The surface this nanobody covered was a set of β-strands on the metalloprotease TldD/E N-terminal domain-containing protein, together with residues from both ends of the target chain.

Target sequence: MRESPVSAARTAIGDHLRSLVYFTANGHDQIYLRSDLERGADVDRSAENERLGFPSMAAYGDSELGDYRFTVRAFSRGYVVRVIAGDRGAFATTDEMPISEFEEVATAIEKVLEEAR

Starting nanobody: EVQLVESGGGVVQPGGSLRLSCAASGFTVSDHMMSWVRQAPGKGPEWVSSILSVGGPKLYADSVKGRFTISRDNSKNTLYLQMNSLRPEDTALYYCARDFAYGSSGYFDYSSQGTLVTVSS

Predicted structure:
């Protein structure tokens, strides 16, 4: 099992964590998949969609709301929690979980990005 | 046609170092996430380290973090594991694998046969 960056995400999200993906403008790697799930084609599409966050971040660069923190996408059966920092990004997919947990989830994802390079 | 051939195993004293190599053919190493896995006598497989295709963090099991370094040389299509400060509990068969995502067995589509590392005084 991949322990260091996955462990932070597993601690924050628990058994609700489905997958964890690292990405750049050029591609992606899935670094965690919960053992009850099989790899599906939707991982590539999800990564393509989340890479659109790089150009959209420029649109919020001068926001009165302050600095970007994270993005959540809500679906009927789960969530995507995404963090982008510079030219790097990561997202987790989750089962249904309390919305109040998303800041902790985003913090755990940031550790994956901080270990980059 | 895909092949992974590892080398560099052997016997070393505690505190010593070894570098494992994994030469790939039939695919380009930098296009895939690549991993090292080890299996100690009488134990199941244990993930050791991964290197991502797109750059980003090099990933390590807690038991080897700070002592092992994964790397690749794209011009030689070869994956490496530098193992420093070796301990007796690092004794295992080490193999490299092409990795879709770590999980239980079944996420590696190709792996090498393995090279034995023995750490003993």
């Amino acid at each position: 099992m991949r322990e260091s960056p996955v462990s932070a995400a597993r601690t924050a999200i628990g058994d609700h964590l489905r997958s964890l993906v690292y990405f750049t403008a050029n591609g992606h790697d899935q670094i965690y998949l919960r053992s009850d799930l099989e790899r599906g084609a939707d991982v590539d599409r999800s990564a393509e969609n989340e890479r659109l966050g790089f150009p959209s971040m420029a649109a919020y660069g001068d926001s009165e709301l302050g600095d970007y923190r994270f993005t959540v996408r809500a679906f009927s059966r789960g969530y995507v929690v995404r963090v982008i920092a510079g030219d790097r990004g990561a997202f987790a997919t989750t089962d249904e979980m309390p919305i109040s947990e998303f800041e902790e989830v985003a913090t755990a994802i940031e550790k994956v990005l901080e270990e980059a390079r | 046609e895909v092949q992974l051939v590892e080398s560099g195993g052997g016997v070393v004293q505690p505190g010593g170092s070894l570098r494992l190599s994994c030469a790939a053919s039939g695919f380009t190493v930098s296009d895939h996430m690549m991993s090292w896995v080890r299996q100690a006598p009488g134990k199941g497989p244990e993930w050791v380290s991964s290197i991502l295709s797109v750059g980003g963090p090099k990933l390590y099991a807690d038991s080897v973090k700070g002592r092992f370094t994964i790397s690749r040389d794209n011009s030689k299509n070869t994956l490496y594991l530098q193992m420093n400060s070796l301990r007796p509990e690092d004794t295992a068969l080490y193999y490299c694998a092409r990795d879709f995502a770590y999980g239980s067995s079944g996420y590696f589509d190709y792996s090498s046969q393995g090279t034995l590392v023995t750490v003993s005084s």

All structures were computed, and each effect on binding was judged from a predicted interface rather than measured. Numbering runs sequentially along each chain, not by an antibody scheme. Residues are the binder's unless marked as the target's, and the baseline is the best design so far.

## Design 1: L52I + G56L

The L52I + G56L variant was predicted to bind far worse than the starting baseline. In CDR2, L52 had rested against target Y22, D29 and I31, while G56 grazed target Y22 and A116. The variant could not be placed reliably. Either the β-branched isoleucine or the bulk replacing glycine may have spoiled the fit.

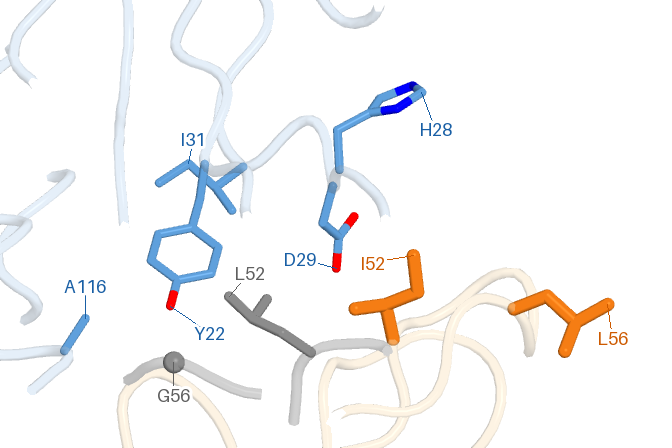
L52I + G56L near target Y22, D29, I31 and A116, with old side chains gray, new ones orange and target residues blue. Throughout, dashed lines are the polar contacts of just the one model drawn; the discussion ignores those that don't recur across predictions.

## Design 2: L52V + Y107F

With L52V + Y107F, the modelled complex weakened sharply and had no dependable binding mode. Y107 in CDR3 had made no lasting contact, so I suspect valine was too short to replace leucine against target Y22 and I31, though the changes were not separated.

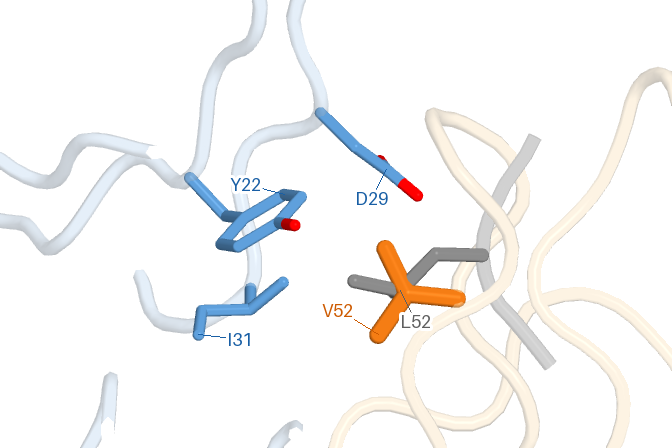
L52V beside target Y22, D29 and I31.

## Design 3: L52V + S53G

If tested, L52V + S53G would be expected to fall far behind the baseline. S53 had hydrogen-bonded to target D29 through both backbone and side chain. Glycine removed the hydroxyl and probably loosened the loop, but no trustworthy structure emerged, and valine may have been responsible too.

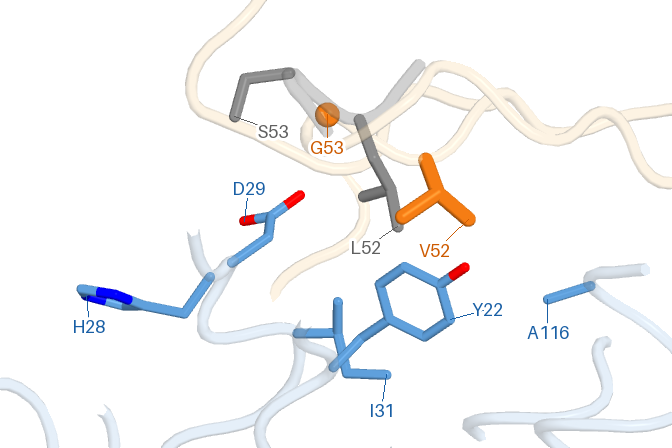
L52V + S53G near target Y22, H28, D29 and I31.

## Design 4: F100Y + Y102L

The F100Y + Y102L variant looked like a better binder than the baseline in the prediction. In CDR3, F100 had only brushed target R39, whereas Y100 lay against it and hydrogen-bonded to the backbone of target G40. Position 102 traded its contacts with target M1 for a backbone-to-backbone bond with target I31.

Either the added hydroxyl or the strand pairing could have outweighed the loss of the bonds from D62 and K65 to target S4. Both changes were kept.

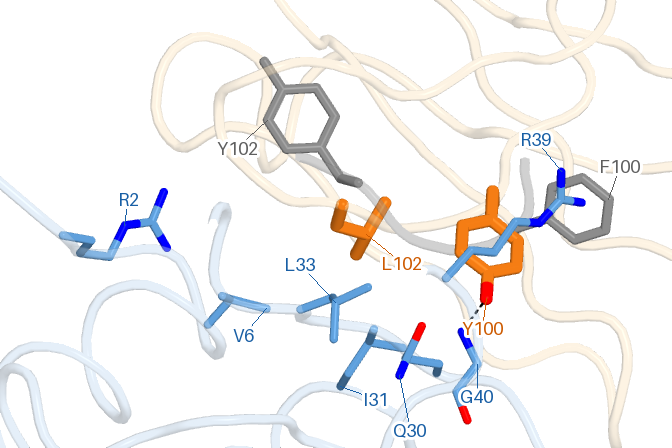
F100Y + Y102L with target I31, R39 and G40.

## Design 5: L52H

Owing to L52H alone, the predicted complex became much weaker, with no credible placement. A polar imidazole presumably made a poor substitute for leucine against the hydrophobic faces of target Y22 and I31.

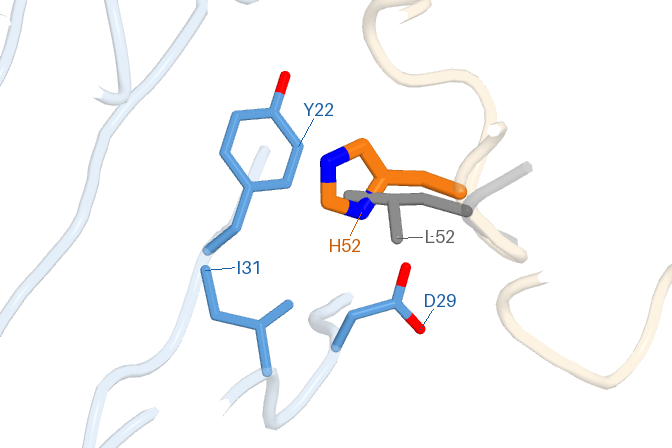
L52H beside target Y22, D29 and I31.

## Design 6: V54Y + Y100W

V54Y + Y100W was expected to trail the baseline. V54 in CDR2 had nestled among target Y22, T24, G27 and H28, its backbone bonded to target D29. Y54 held no consistent contact, suggesting that the ring did not fit. W100 still leaned on target R39 but, lacking a hydroxyl, lost the bond to target G40.

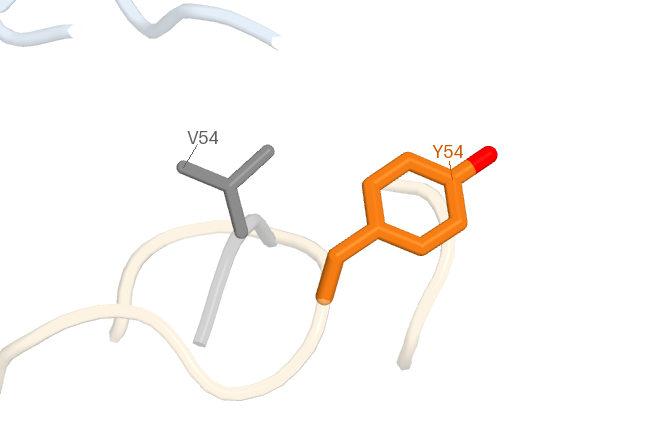
V54Y, with the old binder overlaid on the new pose.

## Design 7: S53K + A101S

The S53K + A101S variant was modelled as a worse binder than the baseline. K53 kept the backbone bond to target D29 and lay against it, but lost the side-chain bond and formed no salt bridge. S101 settled on target Y32, where alanine had skimmed target Q30 and L33. Packing shifted elsewhere too, so the cause was unclear.

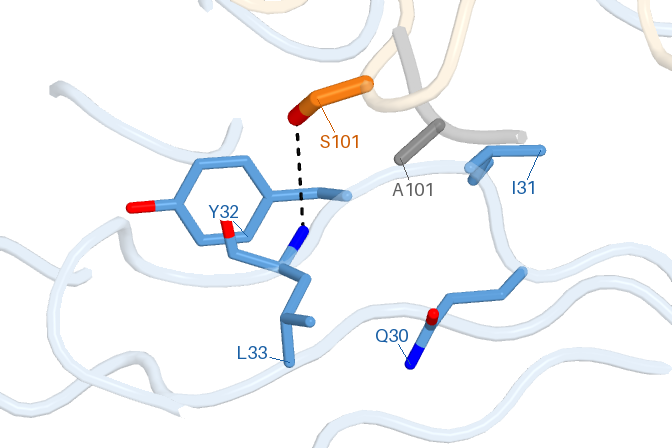
A101S near target Q30, I31, Y32 and L33.

## Design 8: M33R

M33R weakened the computed complex severely, leaving its arrangement uncertain. M33 in CDR1 had lightly touched target D29, Q30 and I31. Despite the nearby acid, a long, charged arginine was apparently hard to accommodate.

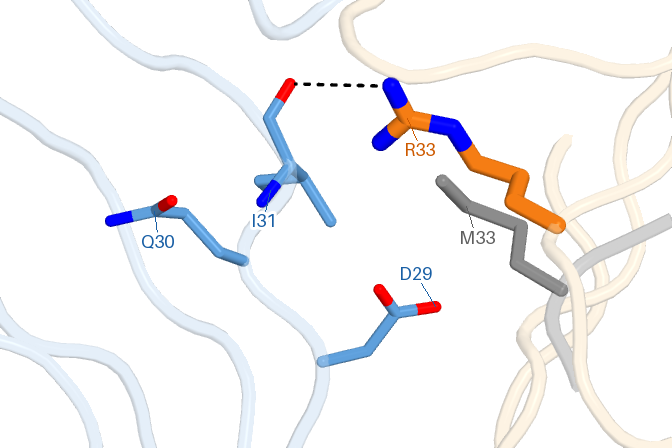
M33R beside target D29, Q30 and I31.

## Design 9: V54H

In a test, V54H would be expected to finish behind the baseline. Histidine gave up valine's packing and its backbone bond to target D29, and merely grazed target N26. New bonds from Y107 to the backbone of target R34 and S35 did not compensate. As with tyrosine, the ring was probably too large.

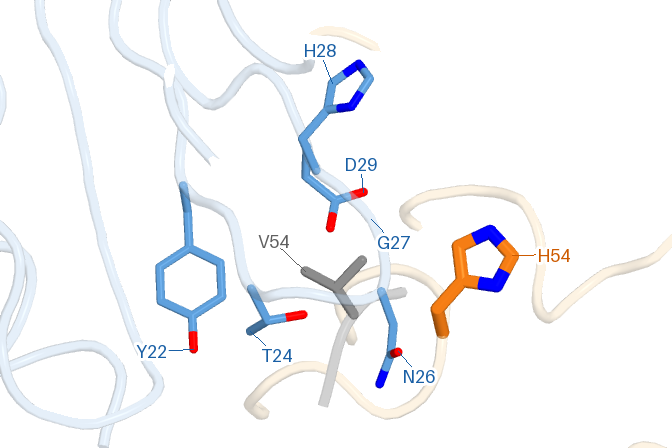
V54H with target Y22, T24, N26 and D29.

## Design 10: S53P

The S53P variant looked like a far worse binder, and the prediction found no convincing complex. Proline has neither a hydroxyl nor a backbone NH and restricts loop shape, so it plausibly disrupted both bonds to target D29.

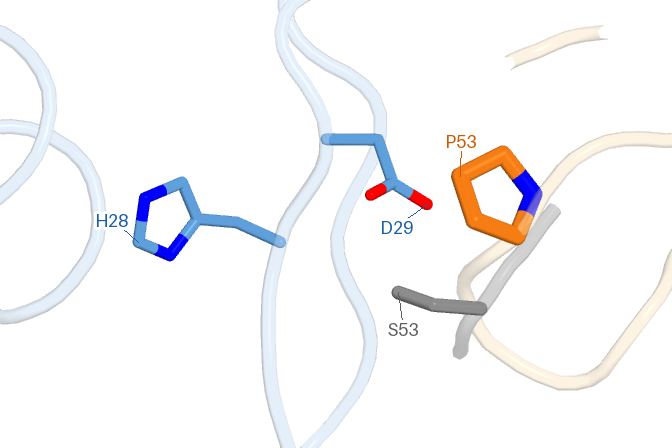
S53P beside target H28 and D29.

## Design 11: M33I + K58T

With M33I + K58T, the modelled complex strengthened. I33 sat against target D29, which methionine had hardly reached. K58 had brushed target E115, and T58 made similarly faint contact with target E115, A116 and R117.

Elsewhere, W47 gained packing with target P5 and P57 with target R117, while V54 replaced L52 against target D29. The compact side chains may have allowed closer seating. Both joined the baseline.

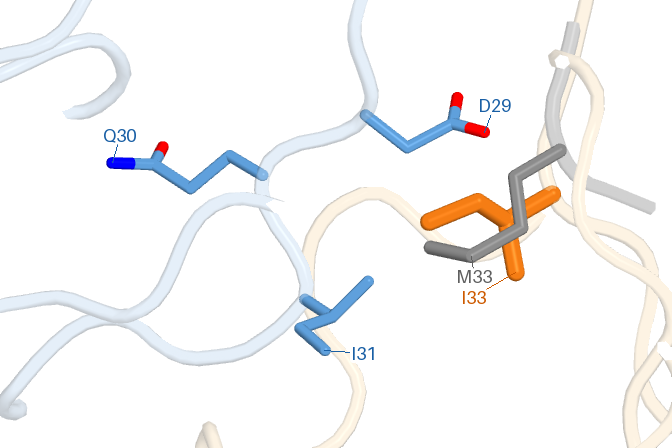
M33I beside target D29, Q30 and I31.

## Design 12: P57W + A101V

P57W + A101V was predicted to come out behind the baseline. P57 had touched target Y22, A116 and R117, and tryptophan exchanged the last of these for target V112 and E115. V101 spread from target Y32 onto target Q30, I31 and L33. However, the binder shifted, separating L52 from target I31 and L59 from target A116. The extra bulk seemingly displaced useful packing.

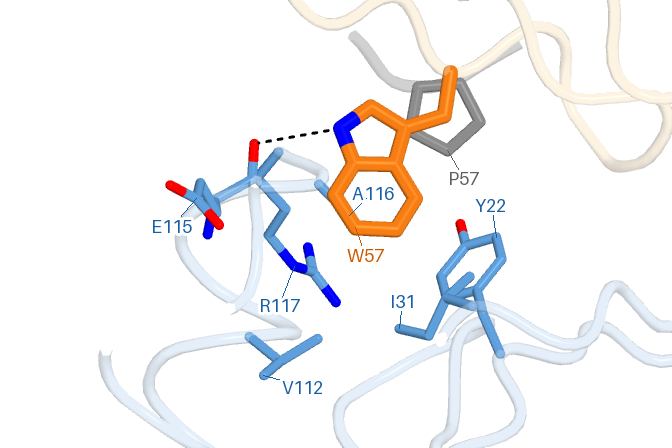
P57W with target Y22, V112, E115 and A116.

## Design 13: S53H + P57Q

The S53H + P57Q variant was computed to bind worse than the baseline. H53 kept both hydrogen bonds to target D29, and Q57 gained one to target Y22 while losing touch with target R117. These contacts did not clearly explain the decline.

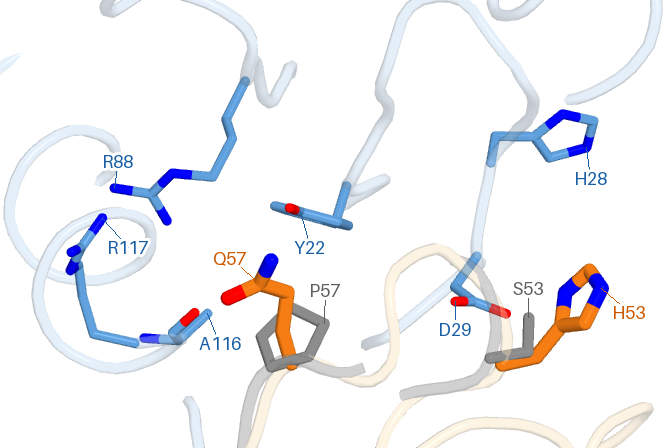
S53H + P57Q near target Y22, D29, A116 and R117.

## Design 14: I33K + F108L

Under I33K + F108L, the predicted complex weakened greatly and had no reliable geometry. I33 had contacted target D29, and F108 in CDR3 had contacted target M1. The result echoed M33R, hinting that long cations were unwelcome at 33, although F108L may have contributed.

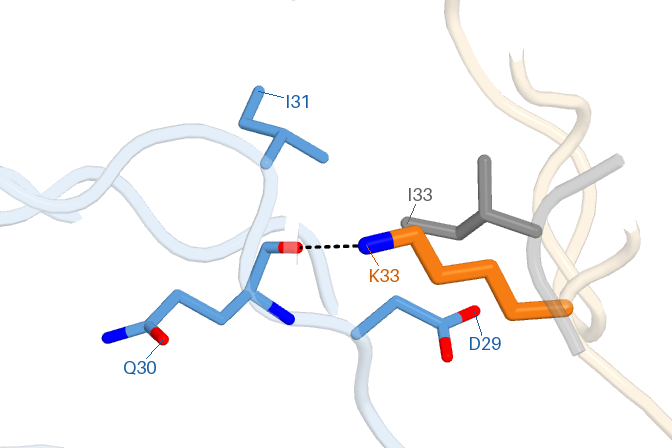
I33K beside target D29, Q30 and I31.

## Design 15: G55D

If tested, G55D would be expected to come out ahead of the baseline. This CDR2 glycine had made no persistent contact, whereas aspartate hydrogen-bonded to target T24 and N26 and rested on the latter. A carboxylate probably suited these hydrogen-bond donors, even though S53 lost its side-chain bond to target D29. The change was carried forward.

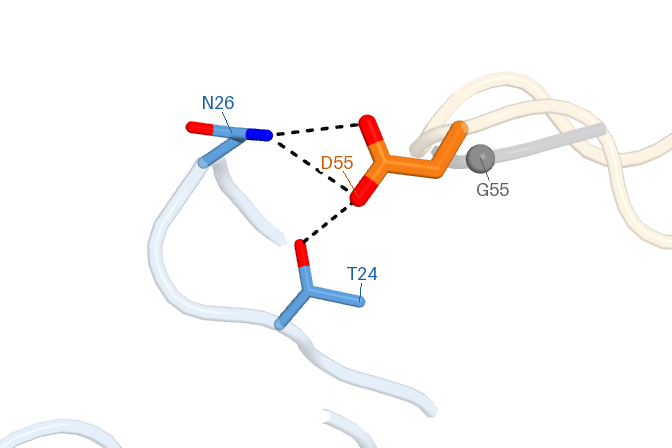
G55D with target T24 and N26.

## Design 16: L52W + V54F

The L52W + V54F variant was predicted to be a much poorer binder and could not be positioned with confidence. L52 had covered target Y22 and I31, with V54 fitted alongside between target Y22 and H28. Two large aromatics likely overcrowded this patch.

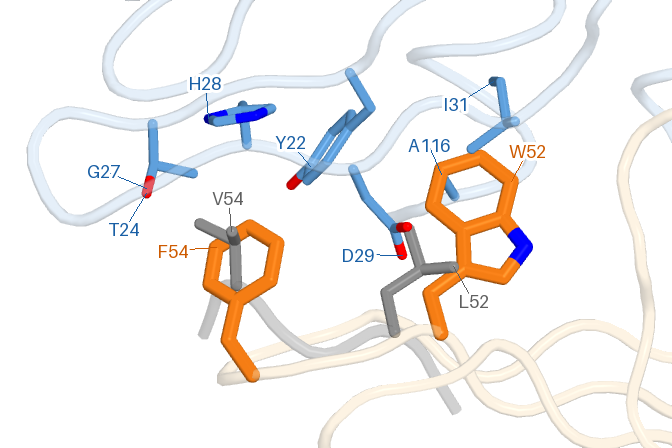
L52W + V54F near target Y22, T24, H28 and I31.

## Design 17: P57A + L102P

Owing to P57A + L102P, the computed complex grew stronger. A57 stayed on target A116 and R117 but left target Y22. D55 now hydrogen-bonded to that tyrosine instead of target T24 and N26, and S53 regained its side-chain bond to target D29.

P102 kept leucine's packing with target I31 and added target P5, perhaps also stiffening CDR3. Neither change could be credited alone, and both were kept.

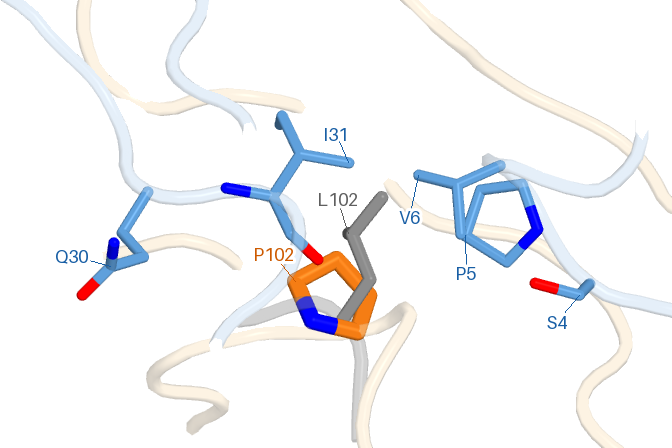
L102P with target P5, Q30 and I31.

## Design 18: L59R

L59R was expected to land far behind the baseline, and gave no well-defined complex. Just past CDR2, L59 had sat among target P5, E115 and A116. The site apparently needed nonpolar packing more than a charge partner for the glutamate.

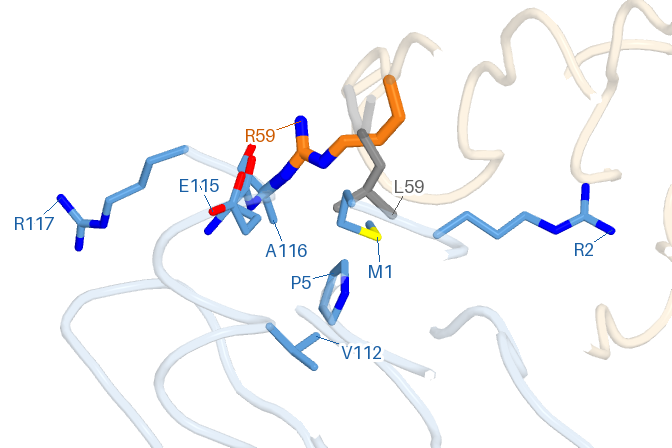
L59R near target P5, E115 and A116.

## Design 19: V54Y + A101V

The V54Y + A101V variant looked like a worse binder than the baseline when modelled. Y54 only skimmed target G27 and H28, losing valine's close fit and backbone bond. V101 added target I31 and L33 to its contact with target Y32, but Y100 let go of target Q30. The result again fitted a size limit at 54, without isolating it.

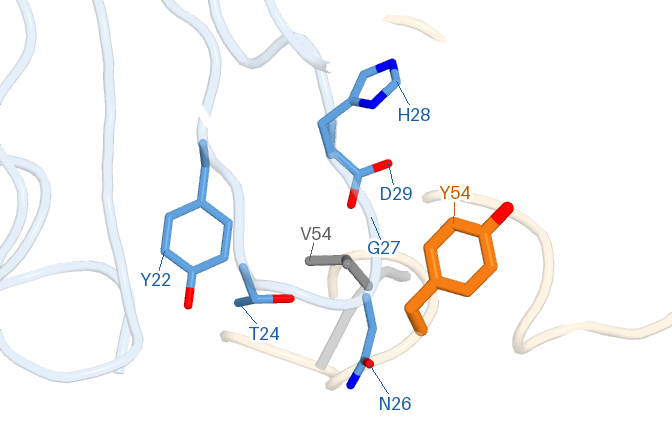
V54Y with target Y22, G27, H28 and D29.

## The final design and what the target wants

Design 17 was the best overall, with a confidently modelled interface and far better predicted binding than the start. It carried M33I + G55D + P57A + K58T + F100Y + Y102P.

Final sequence: EVQLVESGGGVVQPGGSLRLSCAASGFTVSDHIMSWVRQAPGKGPEWVSSILSVDGATLYADSVKGRFTISRDNSKNTLYLQMNSLRPEDTALYYCARDYAPGSSGYFDYSSQGTLVTVSS

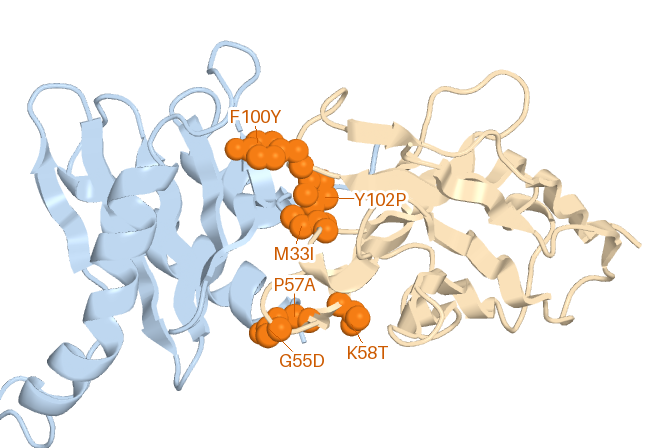
The final complex, with the target pale blue, the binder pale orange and side chains that differ from the start as orange spheres.

The predictions favored aliphatic side chains of closely matched size at the core: L52 on target Y22 and I31, V54 against target Y22, T24 and H28, and L59 between target P5 and A116. Beside them, they favored short polar residues, with S53 bonding to target D29 and D55 reaching the donors around target Y22 and T24.

The other preferences came from paired changes and were less certain. They were I33 on target D29, small A57 and T58 at the target's C-terminus, Y100 at target R39 and G40, and P102 on target P5 and I31.

The predictions argued against replacing L52, and against rings at 54, proline at 53 and long positive side chains at 33 or 59, even with a target acid nearby. Bulkier residues at 53, 57 and 101 also fared worse, though they were tried only in pairs.